# Nanobody swaps against a tail assembly chaperone

The target was a tail assembly chaperone, or possibly one domain of it.

Target sequence: MTQATDVVAYTYSAENWTPLGLVEVGIREGWLAPAARDMDAEEVLDQAQHQFGIDRYDEGTFDSGTFPKVIFETDIEPDEQFRNEHGEYVHIN

Starting nanobody, numbered sequentially along the chain: DVQLVESGGGLVQPGGSLRLSCAASESISSIAIVAWYRQGPGEQRELVAVIFRNGSIRYADSVKGRFTISRDNAKNMVYLLMSNLRPEDTAVYYCNRGIWGPWGQGTQVTVSS

All structures and outcomes here were computed, and none was confirmed by experiment.

## Candidate 1: F52Y and R58N

Both swaps fell in CDR2. Binder Phe52 rested against the target's own Phe52 and Thr66, while binder Arg58 lay on target Ile54 and hydrogen-bonded to the Thr61 backbone.

The candidate ranked lower than the starting design, which remained the running best. It could not be placed reliably on the target. An added hydroxyl at a greasy contact or the shorter reach of asparagine could have been responsible.

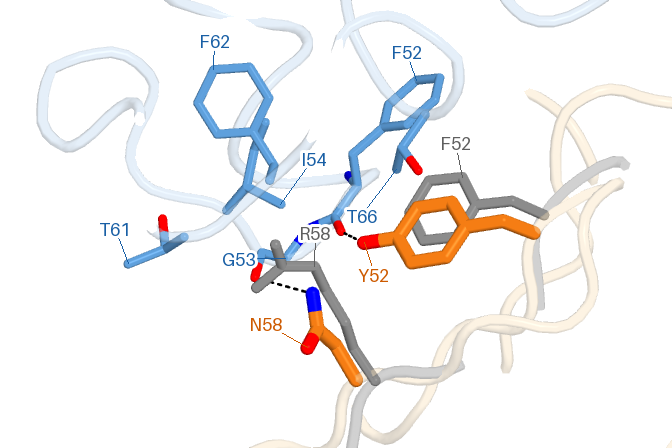
F52Y and R58N near target Phe52, Ile54, Thr61 and Thr66, with old side chains gray, new ones orange and target residues blue. Here and below, any dashes link polar atoms that lie close in one sampled model; some don't hold up in repeat predictions, and the text doesn't count them.

## Candidate 2: F52L and S56Y

Leucine replaced the binder's Phe52 ring beside target Phe52 and Thr66. Tyrosine replaced Ser56, also in CDR2, which only grazed target Asp63 and Thr66.

The pair was computed to be unfavorable and was dropped. Again no dependable binding geometry emerged, so lost aromatic packing could not be told apart from crowding at position 56.

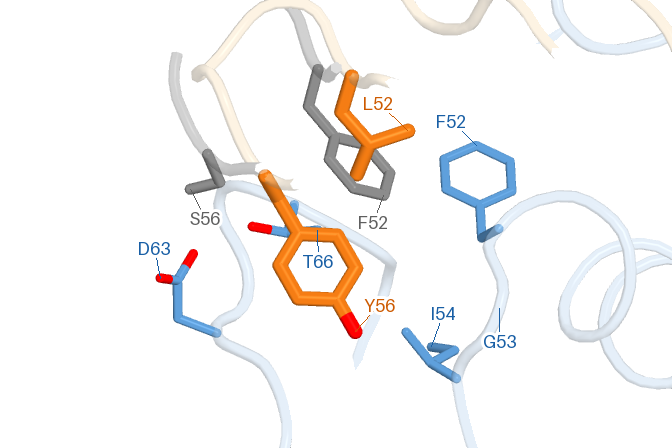
F52L and S56Y near target Phe52, Ile54, Asp63 and Thr66.

## Candidate 3: N54D

Binder Asn54, in CDR2, brushed the target loop at Asp63, Gly65 and Thr66. The swap added a negative charge with little change in shape.

The modelled interaction got stronger, and this became the running best. Asp54 settled against target Gly65 and Thr66, hydrogen-bonding to the threonine's backbone and side chain. Binder Phe52 also reached target Ile54, and binder Arg53 bonded to target Ser13. A carboxylate is a good hydrogen-bond acceptor and probably steadied CDR2 here.

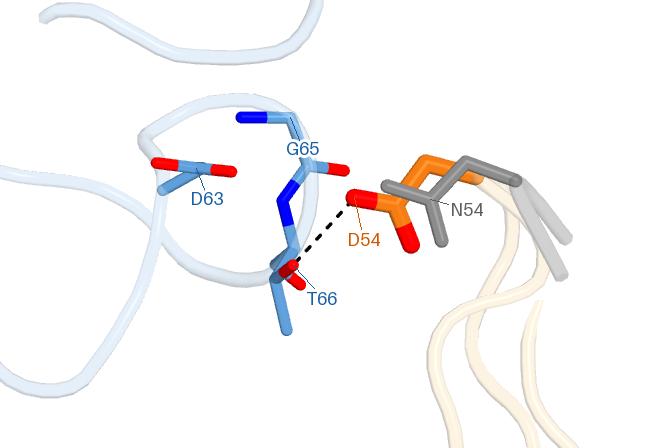
N54D beside target Asp63, Gly65 and Thr66.

## Candidate 4: S56V and I99Y

Binder Ser56 now hydrogen-bonded to target Thr66. In CDR3, Ile99 touched target Leu32, Ala48 and Gln51 and shared a backbone hydrogen bond with Trp31.

This candidate ranked far lower and was set aside. Its position on the target was uncertain. Valine could not have kept the serine's hydroxyl bond, but the bulkier residue at 99 may also have mattered.

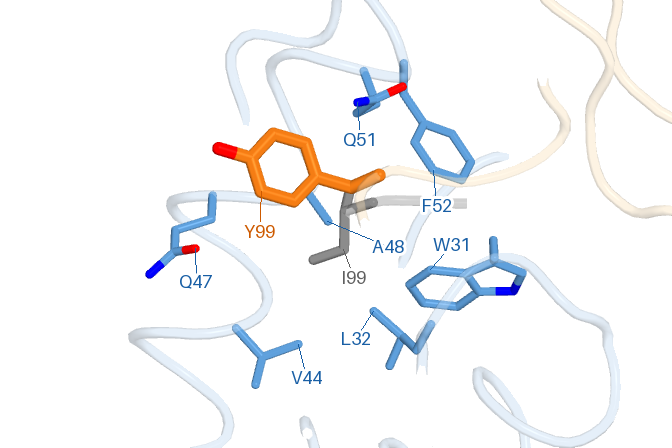
I99Y among target Trp31, Leu32, Ala48 and Gln51.

## Candidate 5: S30Y and I31L

In CDR1, binder Ser30 made only glancing contact with target Glu29, and Ile31 had no consistent partner.

The result was expected to be a stronger binder, so both swaps were carried forward. Tyr30 skimmed the helical target residues Arg28 and Glu29, and Leu31 skimmed Glu29. Such light contacts did not explain the gain or show which swap supplied it.

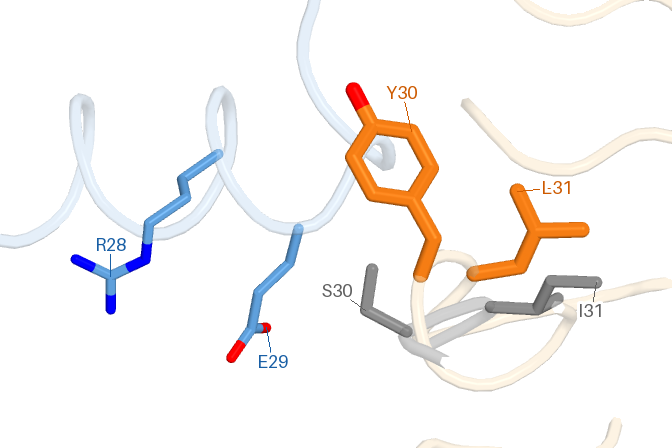
S30Y and I31L beside target Arg28 and Glu29.

## Candidate 6: Y30R and R58Y

Arginine replaced binder Tyr30 at the fringe of target Arg28 and Glu29. Tyrosine replaced binder Arg58, which lay along target Ile54 and hydrogen-bonded to the Gly53 and Thr61 backbones.

The swaps were computed to be strongly unfavorable, and neither was kept. The model offered no trustworthy arrangement of the complex. Losing the guanidinium that reached the target backbone was a plausible cause, as was placing a positive charge near target Arg28.

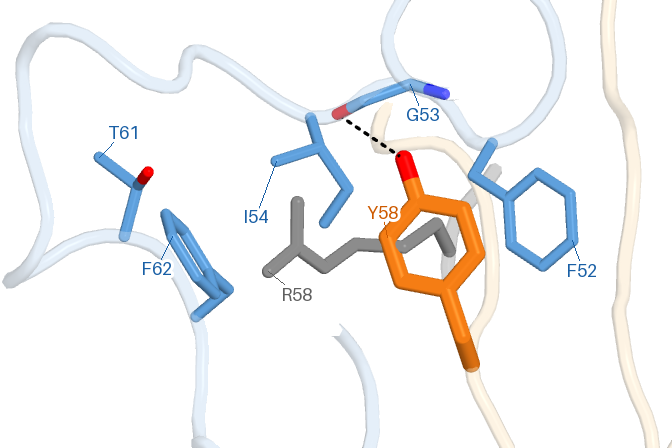
R58Y near target Gly53, Ile54 and Thr61.

## Candidate 7: D54N and I99A

D54N restored the original asparagine where binder Asp54 had bonded to target Thr66. I99A trimmed a residue that contacted target Leu32, Ala48, Gln51 and Phe52 and bonded to Trp31 through the backbone.

The candidate ranked higher and took over as the running best. Asn54 returned to a loose touch on the target loop, and Ala99 met only target Gln51. Binder Trp100 gained target Trp31 while giving up Val44 and a hydrogen bond to Gln47.

These mostly reduced contacts did not account for the improvement. Since aspartate had helped earlier, a better CDR3 fit was a reasonable guess, but I99A was never tested alone.

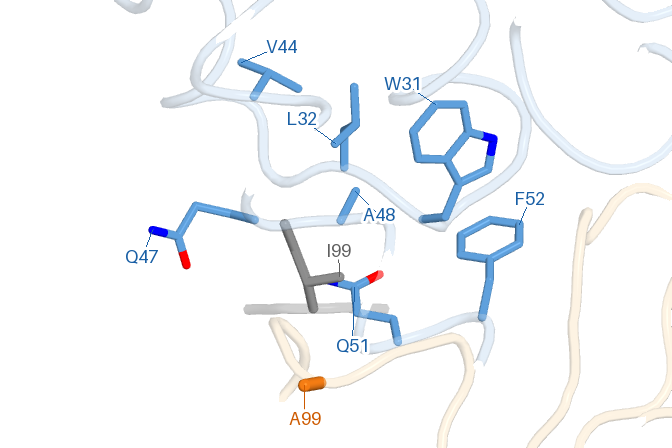
I99A among target Trp31, Leu32, Ala48, Gln51 and Phe52.

## Candidate 8: A32P

Binder Ala32, in CDR1, sat against target Trp31 and made a backbone-to-backbone hydrogen bond with Glu29.

With proline, the modelled interaction got weaker, so alanine stayed. Pro32 touched target Glu29, Trp31 and Phe52, but the backbone bond was gone. In CDR3, Ala99 left target Gln51, Trp100 traded Trp31 for Gln47, and Arg97 bonded to the Glu29 backbone. Proline has no amide hydrogen to donate, and its extra packing apparently did not compensate.

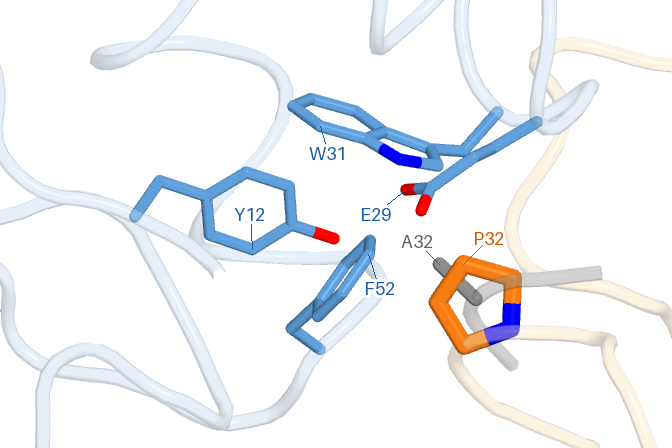
A32P beside target Glu29, Trp31 and Phe52.

## Candidate 9: L31Y and W100F

Binder Leu31 lightly touched target Glu29 and Gly30. Binder Trp100, in CDR3, covered the target loop at Trp31, Leu32 and Ala33 and hydrogen-bonded to the Gly30 backbone.

This was expected to be a much weaker binder and went no further. Tyr31 remained peripheral. Phe100 contacted target Leu32, Ala33 and Gln47 but lost Trp31 and the Gly30 bond, while binder Ala32 lost its bond to target Glu29. The smaller ring, lacking an indole NH, was a likely contributor, although L31Y could have shared the blame.

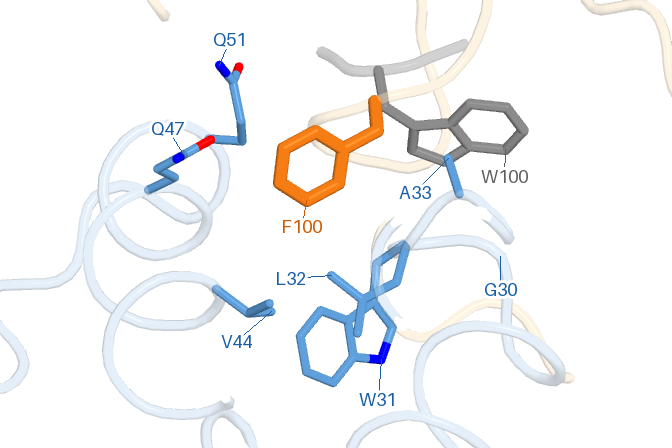
W100F near target Gly30, Trp31, Leu32, Ala33 and Gln47.

## Candidate 10: L31F and R58H

Phenylalanine replaced binder Leu31 at the edge of target Glu29 and Gly30. Histidine replaced binder Arg58, which lay on target Ile54 and bonded to the Thr61 backbone.

The ranking fell sharply, leaving the running best unchanged. Phe31 just brushed target Glu29 and His58 just brushed Gly53. Binder Phe52 also lost target Ile54. Histidine was probably too short to stand in for arginine, though a ring at 31 may have carried its own cost.

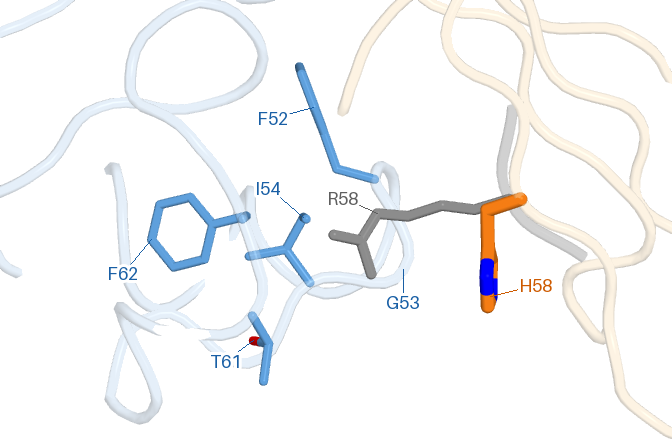
R58H near target Gly53, Ile54 and Thr61.

## Candidate 11: F52R

This swap put a charged side chain in place of binder Phe52, which was nestled against target Phe52, Ile54 and Thr66.

It was computed to be highly unfavorable and was discarded. The nanobody docked differently, with Arg52 forming a salt bridge to target Glu43 and a hydrogen bond to the Asp38 backbone. The original, largely hydrophobic patch presumably could not accommodate the charge, and the new polar contacts were a poor substitute.

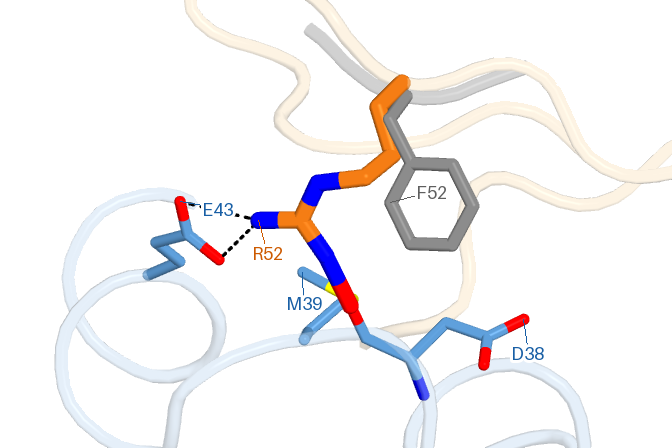
F52R near target Asp38, Met39 and Glu43, with the old binder laid onto the new pose.

## Candidate 12: A99Y

Binder Ala99 touched only target Gln51, and the swap introduced a large polar ring there.

The modelled interaction got stronger, giving a new running best. Tyr99 lay on target Leu32 and Ala33. Binder Trp100 exchanged target Trp31 for Val44, Arg97 bonded to the target's Gly30 backbone, and binder Ala32 reached target Phe52, although Arg58 left target Ile54.

The ring likely helped by covering nonpolar loop surface. Tyr99 had also appeared in candidate 4, so that loss probably reflected S56V or the different surrounding sequence.

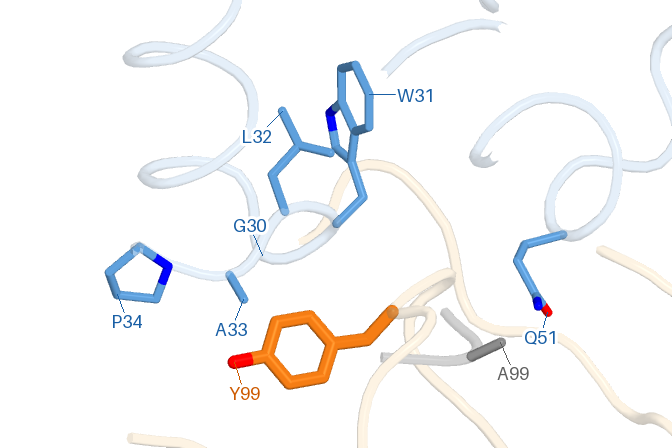
A99Y beside target Leu32, Ala33 and Gln51.

## Candidate 13: R97N and Y99W

In CDR3, Arg97 leaned on target Gly30 and hydrogen-bonded to its backbone, while Tyr99 covered target Leu32 and Ala33.

The candidate ranked lower and was not adopted. Asn97 kept the hydrogen bond without the packing, Trp99 touched the same residues as tyrosine, and binder Arg53 gained a bond to target Ser13. Arginine's long chain may have been missed, but these modest changes did not clearly explain the decline.

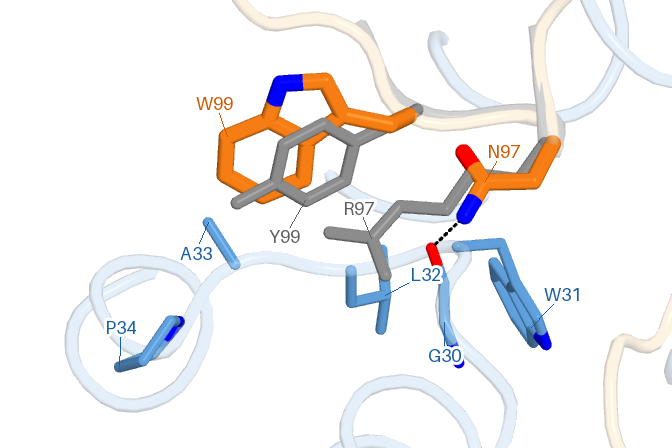
Y99W and R97N beside target Gly30, Leu32 and Ala33.

## Candidate 14: Y30F and Y99F

Each swap removed a hydroxyl, from binder Tyr30, now resting on target Glu29, and from Tyr99, on target Leu32 and Ala33.

A much weaker binder was expected, and both tyrosines stayed. Phe30 only grazed target Arg28 and Glu29, while Phe99 moved to the target helix at Gln47, Ala48 and Gln51. Binder Arg97 lost its packing against target Gly30, and Trp100 lost target Val44. Neither hydroxyl had shown a hydrogen bond to the target, but their polarity may have helped orient the rings.

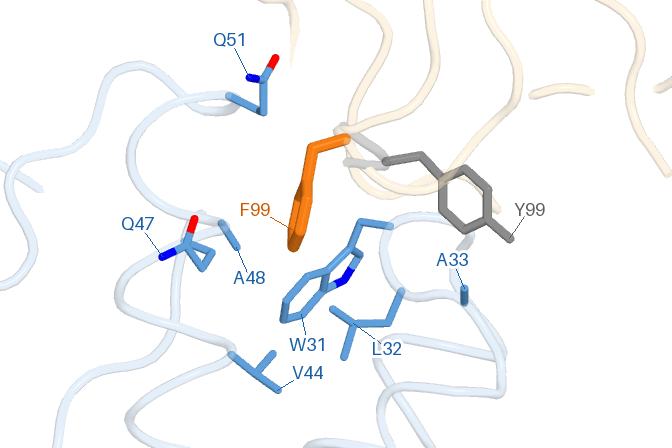
Y99F near target Leu32, Ala33, Gln47, Ala48 and Gln51.

## Candidate 15: L31K and Y99M

Lysine replaced binder Leu31, which skimmed target Glu29 and Gly30. Methionine replaced the Tyr99 ring over target Leu32 and Ala33.

The modelled interaction got far weaker, and the running best stood. Lys31 found no lasting partner, despite the nearby glutamate. Met99 turned to target Gln51, touching it and bonding through its own backbone. Binder Tyr30 and Ala32 both lost their hold on target Glu29. New hydrophobic contacts from binder Ile33, Leu47 and Val50 apparently could not offset the losses, which either swap might have caused.

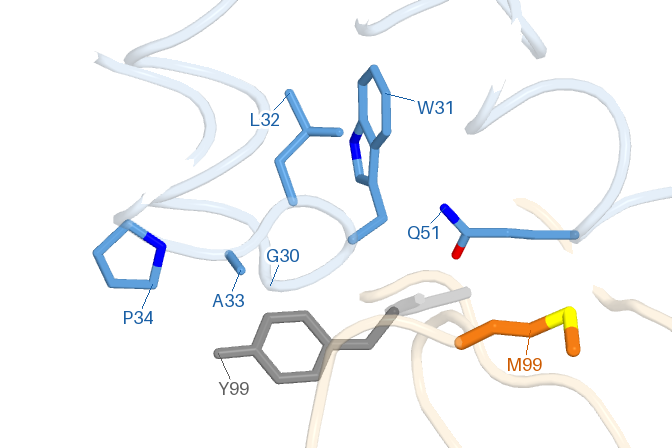
Y99M near target Leu32, Ala33 and Gln51.

## Candidate 16: Y30N and G98T

Binder Tyr30 rested on target Glu29. Gly98, in CDR3, lay in faint contact with target Trp31, Gln51 and Phe52.

The candidate ranked far lower and was rejected. Asn30 had no stable target contact, and Thr98 pressed against target Gly30. Binder Ala32 lost its bond to target Glu29, and framework Tyr37 lost its bond to the target's Gln51 backbone. A branched residue at 98 may have displaced the interface, though the missing ring at 30 could also have contributed.

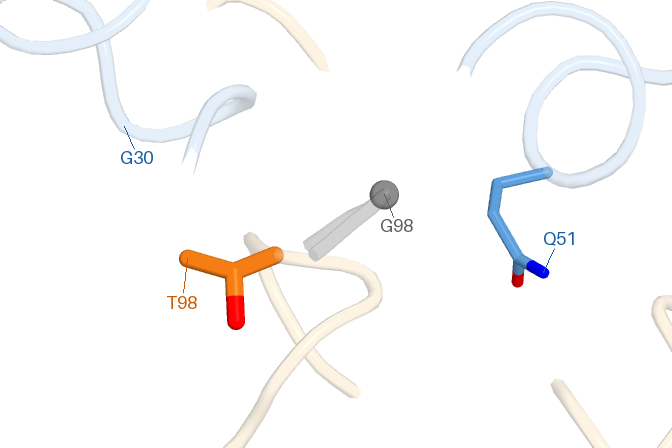
G98T beside target Gly30 and Gln51.

## The resulting design

Candidate 12 was the overall best. It differed from the start by S30Y, I31L and I99Y, ranked far higher, and had a confidently predicted interface.

Final sequence: DVQLVESGGGLVQPGGSLRLSCAASESISYLAIVAWYRQGPGEQRELVAVIFRNGSIRYADSVKGRFTISRDNAKNMVYLLMSNLRPEDTAVYYCNRGYWGPWGQGTQVTVSS

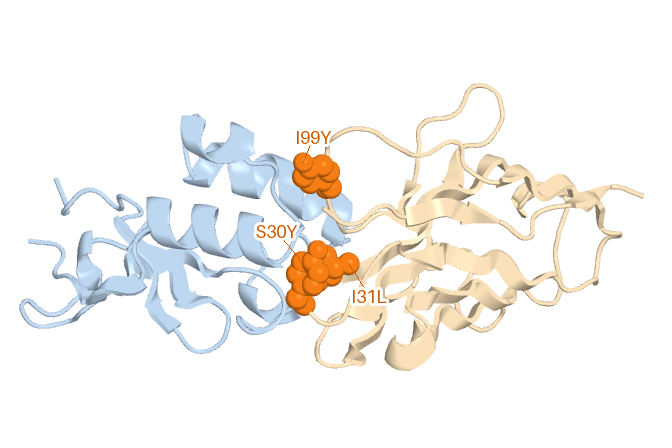
The whole final complex, with the target pale blue, the binder pale orange and the side chains that differ from the start as orange spheres.

## What the predictions favored

The predictions favored aromatic cover over the target's nonpolar surfaces. Binder Tyr99 lay on target Leu32 and Ala33, and Trp100 spanned target Leu32, Ala36, Met39, Val44 and Gln47. Binder Phe52 met target Phe52, Ile54 and Thr66, with binder Ala32 and Ile33 also contacting that phenylalanine.

Polar anchors surrounded this packing. Target Glu29 took a backbone bond from binder Ala32, a salt bridge from Arg53 and the ring of Tyr30. Long arginines at binder positions 58 and 97 reached the backbones of target Thr61 and Gly30, while framework Tyr37 and Trp103 held target Gln51. Aspartate at binder position 54 helped once but was not needed in the best design.

The clearest things to avoid were arginine at binder position 52 and proline at 32, each tested alone. Paired swaps argued more tentatively for keeping Tyr30, Leu31, Ser56, Arg58, Arg97, Gly98 and Trp100, and for tyrosine over tryptophan, phenylalanine or methionine at 99.